# Changing an antibody Fv against a Nocardioides N-acetyltransferase

The starting design was an antibody Fv set against an N-acetyltransferase from Nocardioides, possibly a single domain of that protein. No assay was performed: the structures and all effects on binding were predicted by a model.

Target: MDVTVQENAAAHRYEAVDETGAVAGFVEFVDHRGTRLLFHTEVDDAYEGQGVGGALARQVLDQALAAGLDVRVTCPFLTSWIGRHPEYADKVTLG

Starting design: VH: QVQLVQSGAEVKKPGESVKVSCKASGYINEIGLPHWVRQAPGQGLEWMGWIHDEFEFGQYNEKFKGRVTITADKSTSTAYMELSSLRSEDTAVYYCARLSPFRDYWGQGTTVTVSS VL: DIQMTQSPSSLSASVGDRVTITCKASQNIKQGLAWYQQKPGKAPKLLISSGSSLKSGVPSRFSGSGSGTDFTLTISSLQPEDFATYFCQQESEGSYTFGQGTKVEIK

A model of the two together, with the target as the first chain:
Amino acid sequence: MDVTVQENAAAHRYEAVDETGAVAGFVEFVDHRGTRLLFHTEVDDAYEGQGVGGALARQVLDQALAAGLDVRVTCPFLTSWIGRHPEYADKVTLG
Amino acid sequence: QVQLVQSGAEVKKPGESVKVSCKASGYINEIGLPHWVRQAPGQGLEWMGWIHDEFEFGQYNEKFKGRVTITADKSTSTAYMELSSLRSEDTAVYYCARLSPFRDYWGQGTTVTVSS
Amino acid sequence: DIQMTQSPSSLSASVGDRVTITCKASQNIKQGLAWYQQKPGKAPKLLISSGSSLKSGVPSRFSGSGSGTDFTLTISSLQPEDFATYFCQQESEGSYTFGQGTKVEIK
């Protein structure tokens, strides 16, 4: 399934949207002094098993890093995903 | 199952403060911190705000003019809402709720009555 | 601020009737609208998110439609347990605004 991650800064989350514009998943964040804390992730049960979680994780991390933010991750989903994708491990703070 | 359990009913006088607690029985960091919503008798729902305790970042409804303070204690999985300088129009049921596009969890509500 | 206006504020209907409740946003909120059901003495319960996405466990007689500024909740065949107040809610601007509610009474 193809999703595009968009930042909804007003709602403090990244949203994975499908081709119809429906939100299939999101990552919540808060910002403080150049640090973006990624603390919670949900994927809609209707999209389970369609690769939304992985697409969400990769696009969120890529977008946050490209924005020059210090990225901190406490979200259990992203922590586990980064453990399986170590190319991000040196680019973020876990915990 | 995640449950949000709130503190009991309060009777207050104008000018006093009230602090309502909301304890999560599950993994609060997996569901995020709750929002606070109130409902006056016979009225609709009014969002009050939320916070994230790590940075003490919060978004509050301007209507409350800095009278509301939302806090959390991660070690006890408990969030708090304090409303100061109470007025009779603050009489309402106060809910803590986790609101997201996919899920909602609501506390049972805490009735706060403000009367002189 | 985005204001949400529901119509009607109340209605009476019989079991089996089709019920329609509308919600109008003061500005374009795309699909960022939810519908909640609240029964007396209980907390609200999410029925529909993103304008039309029915939540798990909600009966299929409930449906939502619309986008932009005009949204509709439909109950295709009203049941006795559907006596409740229904609220729309927007979530597109980082603050959360509820409509004033629509009370559905069953005779």

Numbering runs sequentially along each chain. Binder residues carry VH or VL; all others belong to the target.

The heavy chain made most of the contacts, largely on the target's strands. In CDR-H3, VH F102 lay across target V23–F26 and E42–D44, while VH S100 and P101 rested on target F26. VH R98 formed salt bridges with target E28 and E42, and VH R103 with E42 and D45. In CDR-H2, VH F55 covered target V30, D31, H32, T35 and L37. The light chain offered little beyond a salt bridge from VL E91 to target R13.

Each step changed the best design so far, called the parent.

## Step 1: VH F55V/F102K

VH F55V/F102K probably left the binder holding the target far less tightly. No reliable pose emerged, so the explanation rests on what was removed: both phenylalanines had covered broad patches of the target. Valine has much less reach, and lysine offers no flat face, even if its charge might suit nearby target E42 and D44. Either loss could have been responsible.

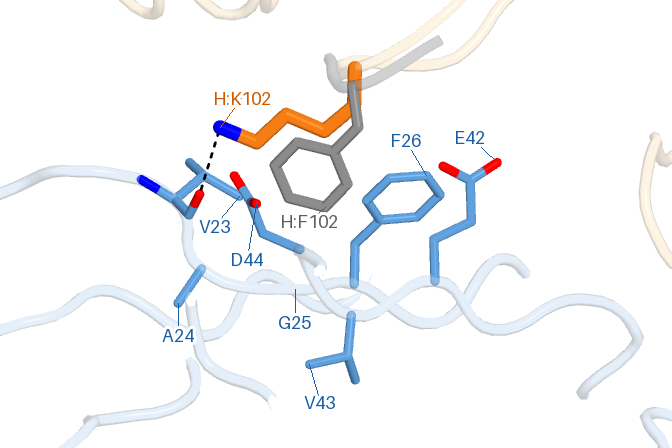
VH F102K beside target V23–F26 and E42–D44, with the old side chain gray, the new one orange and target residues blue, as in all close-ups. Only one of the repeated predictions is pictured each time, with dashes for its possible hydrogen bonds; the text counts only contacts that most of the models share.

## Step 2: VH F55L/S100E with VL E93N

With VH F55L/S100E and VL E93N, binding was likely to be much poorer. Again, the model could not place the binder with confidence. VH S100 had hydrogen-bonded to target E42, so a glutamate there plausibly set one acid against another. Leucine also removed the ring at VH 55, whereas VL E93 had only grazed target A10.

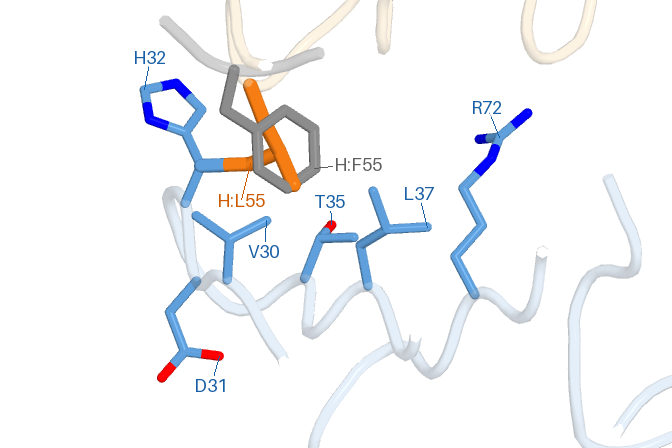
VH F55L with target V30, D31, H32, T35, L37 and R72.

## Step 3: VH F55L/R103Y with VL K55R

The short version for VH F55L/R103Y with VL K55R: likely worse binding. The pose was uncertain. Besides losing the VH F55 ring, this variant lost the positive charge that had paired VH R103 with target E42 and D45, which tyrosine cannot supply. VL K55 had no stable contact to lose, making the heavy-chain changes the likelier causes.

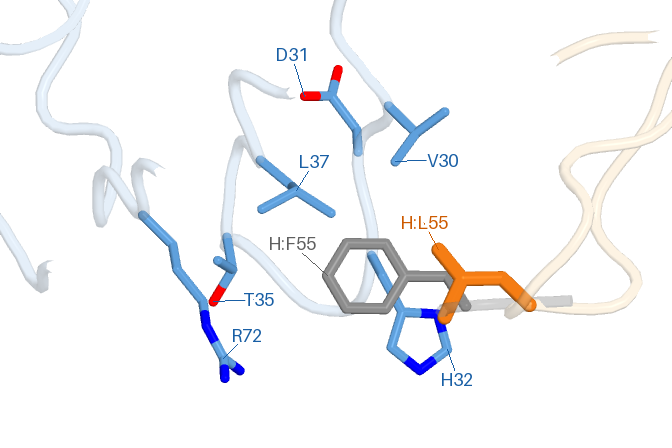
VH F55L near target V30–H32, T35, L37 and R72.

## Step 4: VH S100E/F102L

VH S100E/F102L probably weakened binding greatly, and it yielded no dependable pose. Glutamate again brought negative charge toward target E42. Leucine kept VH 102 hydrophobic, but may have fitted less well than a ring over target A24 and G25, whose minimal side chains leave the backbone exposed. The two effects could not be separated.

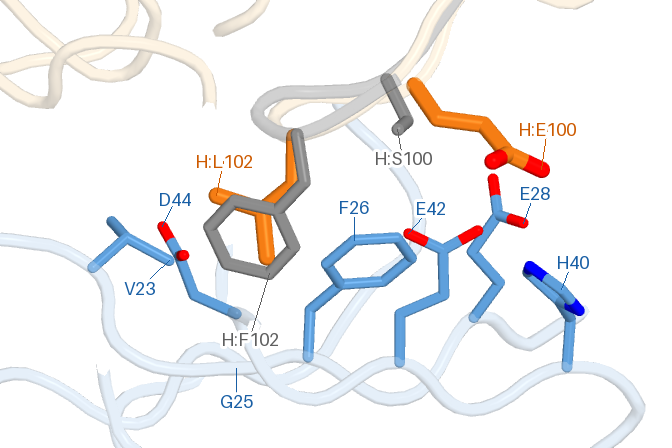
VH S100E/F102L among target V23, G25, F26, E28, H40, E42 and D44.

## Step 5: VH E54W/F55M

With VH E54W/F55M, binding was likely to be comparable to the parent's. VH E54 had lain against target L37 and formed a salt bridge with R72. Tryptophan gave up that charge pairing but spread over target V30, H32, T35, L37 and R72, while methionine at VH 55 kept only V30.

The new ring had taken over much of the old ring's patch. This suggests that aromatic cover mattered here and could come from either position. The parent was kept.

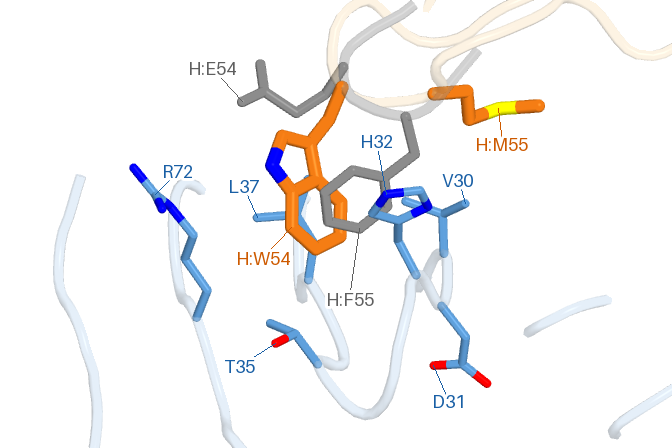
VH E54W/F55M against target V30–H32, T35, L37 and R72.

## Step 6: VH S100D with VL S53T

The short version for VH S100D with VL S53T: likely far worse binding. No trustworthy pose was found. VL S53T was a mild change at a position without lasting target contact, so suspicion fell on the aspartate. Like glutamate, it replaced a hydroxyl that bonded to target E42 with a group expected to repel it.

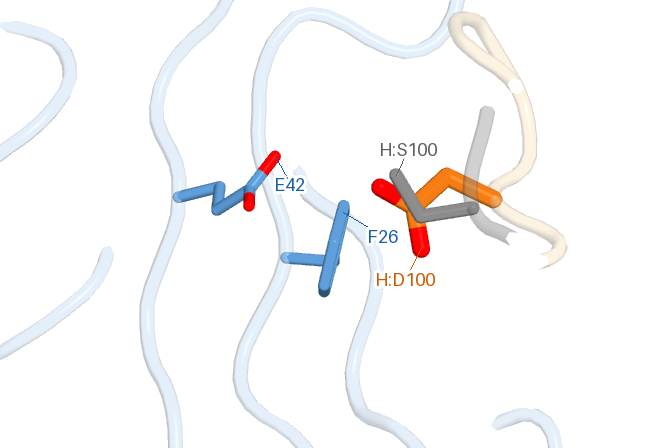
VH S100D beside target F26 and E42.

## Step 7: VH P101R with VL G94R

VH P101R with VL G94R probably left the binder holding on about as tightly as before. Arginine at VH 101 retained proline's contacts with target R13 and F26, reached V23 and paired with E15. VL G94 had only brushed target A10 and A11; arginine there made a backbone hydrogen bond with A10, lay against A11 and H12, and paired with E28.

However, both arginines sat near the positive target R13, and VL E91 exchanged its salt bridge to that residue for a backbone hydrogen bond. These costs may have cancelled the gains. Neither change was carried forward.

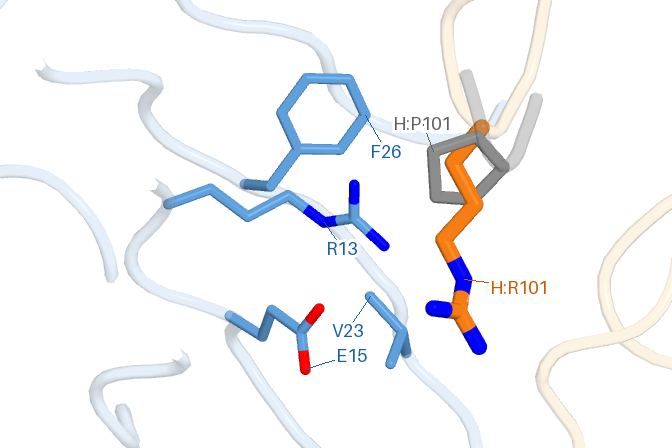
VH P101R with target R13, E15, V23 and F26.

## Step 8: VH R98L/S100T/F102I

With VH R98L/S100T/F102I, binding was likely to be far poorer, and the binder had no convincing placement. Leucine removed the VH R98 salt bridges to target E28 and E42, and isoleucine removed the VH F102 ring. Threonine preserved the hydroxyl at VH 100, but its own effect could not be read beside two such substantial changes.

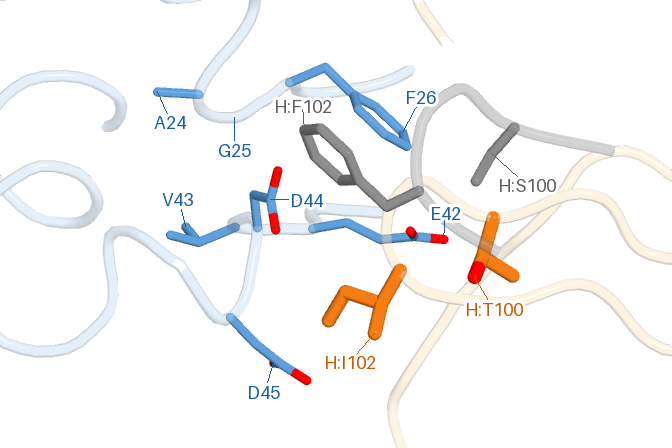
VH S100T/F102I with target A24–F26 and E42–D45, the variant overlaid on the earlier design's pose.

## Step 9: VH Q59F/R98Y

The short version for VH Q59F/R98Y: likely much worse binding. The pose could not be settled. Phenylalanine could not reproduce the hydrogen bond from VH Q59 to target H12, and tyrosine withdrew the charge facing target E28 and E42. Both replacements of VH R98 had now fared badly, consistent with a need for positive charge, although neither was tested alone.

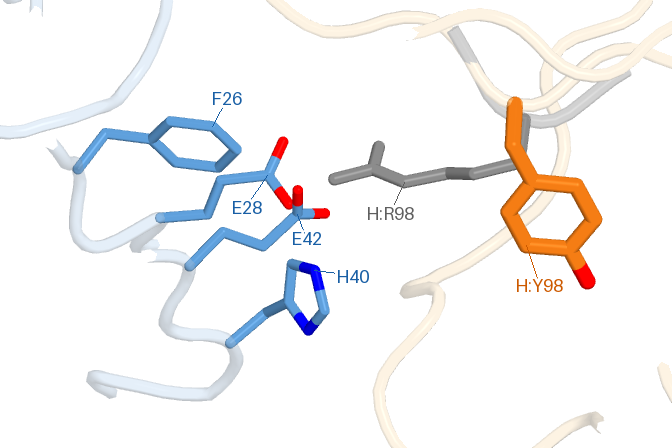
VH R98Y near target F26, E28, H40 and E42.

## Step 10: VL K55R/G94Y

VL K55R/G94Y probably left the binder gripping the target more tightly. Arginine at VL 55 formed a salt bridge with target D44, where lysine had made no steady contact. Tyrosine at VL 94 made a backbone hydrogen bond with target A10, rested on A11 and H12, and hydrogen-bonded to E28.

Tyrosine thus filled much the same site as the arginine of step 7, without adding positive charge near target R13, which may have helped. VL Q31 also reached target T20 and G21, while VL E91 again traded its salt bridge for a backbone bond. The pair shared the credit, and this design became the parent.

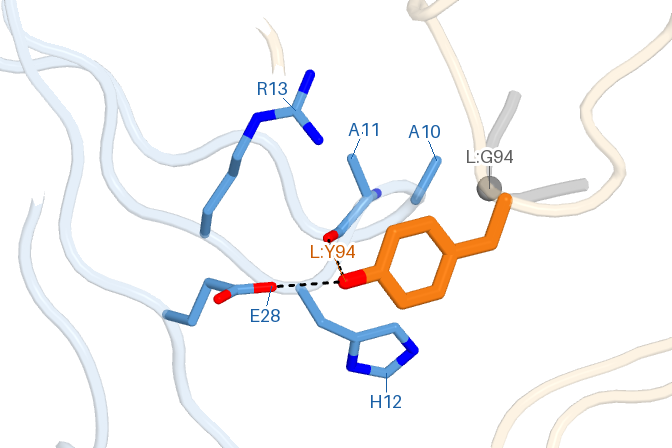
VL G94Y with target A10–R13 and E28.

## Step 11: VH F57Y/S100T

With VH F57Y/S100T, binding was likely to be far better. Threonine kept serine's contact with target F26 and its hydrogen bond to E42, and now packed against E42 too. Its extra methyl group plausibly tightened the fit, suggesting that step 8 had suffered from its other changes.

VH F57 had rested on target H12 and V30, but tyrosine only skimmed D31, and VH W50 took up contact with H12. These modest shifts did not fully explain so large a gain or show which change drove it. Both passed into the new parent.

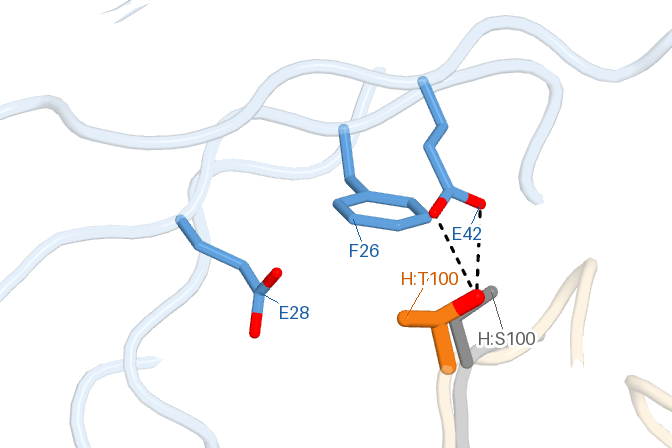
VH S100T beside target F26, E28 and E42.

## Step 12: VH H52V/E54L with VL G32L

The short version for VH H52V/E54L with VL G32L: likely worse binding. Valine hardly reached target V30 and F39, against which VH H52 had packed. Leucine at VH 54 lost both the contact with target L37 and the salt bridge to R72, and VH W50 came away from target H12 and V30.

Leucine at VL 32 gained contact with target A10 and A11, but apparently not enough to offset this general loosening of CDR-H2.

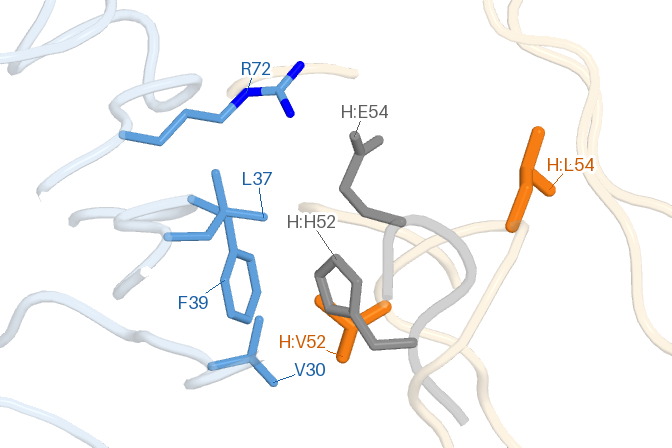
VH H52V/E54L with target V30, L37, F39 and R72.

## Step 13: VH H52V/P101L with VL Q31K

VH H52V/P101L with VL Q31K probably tightened binding. Leucine at VH 101 kept target R13 and F26 and extended to V23, as arginine had in step 7, but without a charge to repel R13. VH Y57 also settled against target H32.

There were losses as well. Valine at VH 52 held target V30 but not F39, lysine at VL 31 lost glutamine's hydrogen bond to the backbone of target T20, and the salt bridge between VH E54 and target R72 disappeared. The leucine was the most plausible contributor, though it was never isolated. All three changes entered the parent.

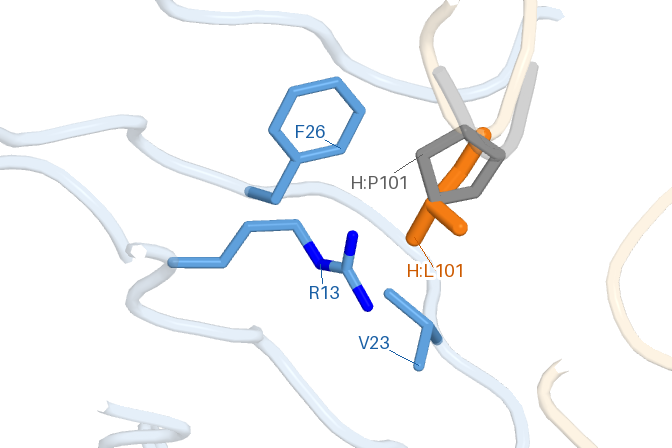
VH P101L against target R13, V23 and F26.

## Step 14: VH N29T with VL E91G/S92K

With VH N29T and VL E91G/S92K, binding was likely to be poorer. VL E91 and S92 had made backbone hydrogen bonds with target R13 and A11, respectively. Both bonds vanished, as did the one between VL Y94 and target A10, and the new lysine merely brushed A10. This suggests that CDR-L3 had lost its alignment with the target. Threonine at VH 29 gave up only faint contact with target F39 and P76.

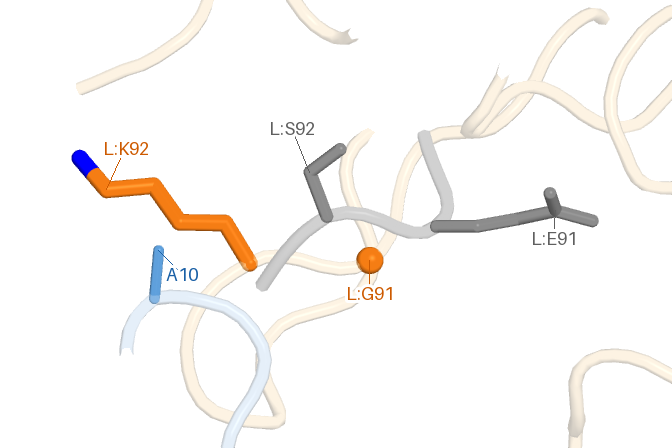
VL E91G/S92K near target A10, with the old binder overlaid on the new pose.

## Step 15: VH G32K/L33S

The short version for VH G32K/L33S: likely no real change in binding. A slight touch on target F39 passed from VH 32 to VH 33, and the lysine found no steady partner. Nearby, VH E30 lost its backbone hydrogen bond to target H40, while VH V52 reached F39 and VH E54 bonded to T74. The exchanges appeared to balance, and the parent stayed.

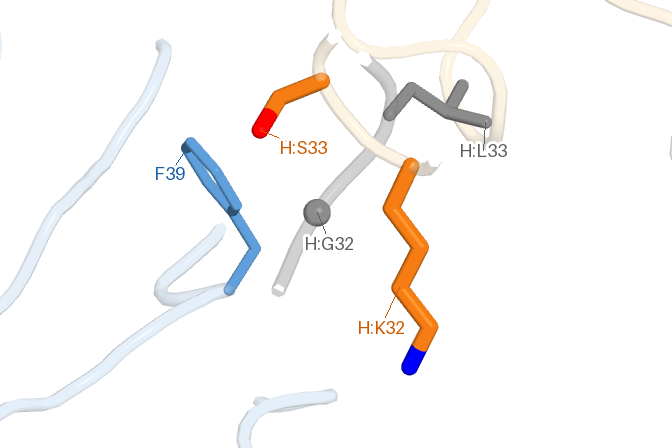
VH G32K/L33S beside target F39.

## Step 16: VL G32L/E91G

VL G32L/E91G probably left binding about as tight as the parent's. Leucine, replacing a glycine with no stable contact, only skirted target N8, R13, E15 and V23. Glycine at VL 91 preserved the backbone hydrogen bond to target R13, so the glutamate side chain seemed dispensable in this setting. The changes were not retained.

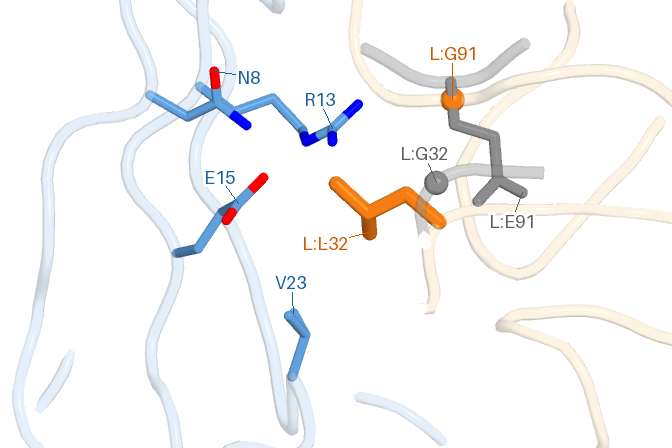
VL G32L/E91G with target N8, R13, E15 and V23.

## Step 17: VH L33S with VL E91G

With VH L33S and VL E91G, binding was likely to be comparable. Serine at VH 33 met target F39, which leucine had not steadily touched, while VH E30 again lost its bond to target H40. This time glycine at VL 91 lost the bond to target R13, but VL E93 gained a backbone bond with A10.

Since VL E91G was tolerated here and in step 16, the decline in step 14 more likely involved VL S92K or the combination. The parent was unchanged.

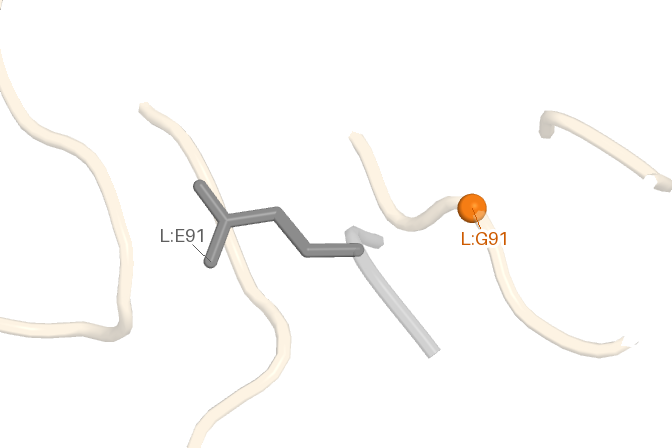
VL E91G, with the old binder overlaid on the new pose and no target residue near enough to draw.

## What this target wants from a binder

The best design came from step 13 and carried VH H52V/F57Y/S100T/P101L and VL Q31K/K55R/G94Y. It had a confidently modelled interface and was predicted to bind far better than the starting design.

Final design: VH: QVQLVQSGAEVKKPGESVKVSCKASGYINEIGLPHWVRQAPGQGLEWMGWIVDEFEYGQYNEKFKGRVTITADKSTSTAYMELSSLRSEDTAVYYCARLTLFRDYWGQGTTVTVSS VL: DIQMTQSPSSLSASVGDRVTITCKASQNIKKGLAWYQQKPGKAPKLLISSGSSLRSGVPSRFSGSGSGTDFTLTISSLQPEDFATYFCQQESEYSYTFGQGTKVEIK

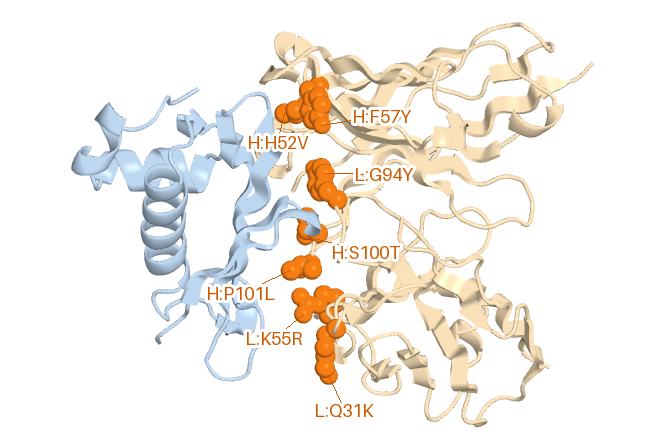
The whole final complex, with the target pale blue, the binder pale orange and side chains that differ from the start shown as orange spheres.

All changes were tested in combination, so the preferences at single positions are inferences. The predictions favored an interface centred on CDR-H3: phenylalanine at VH 102 across target V23–F26 and E42–D44, threonine at VH 100 bonding to target E42, and leucine at VH 101 over target R13, V23 and F26. Around this core, they favored arginines facing the target's acids, with VH R98 at E28, VH R103 at D45 and VL R55 at D44.

On one flank, the predictions favored an aromatic ring over target V30, H32, T35 and L37, supplied by VH F55 or, in one variant, VH W54. On the other, they favored tyrosine at VL 94 against target H12, with CDR-L3 backbone bonds along target A10–R13. VH 32, VH 33 and VL 91 appeared more forgiving.

The predictions argued against an acid at VH 100, removing the charge at VH 98 or 103, and giving up the ring at VH 102 or leaving the VH 55 patch without one. More tentatively, they favored neutral bulk over added positive charge beside target R13.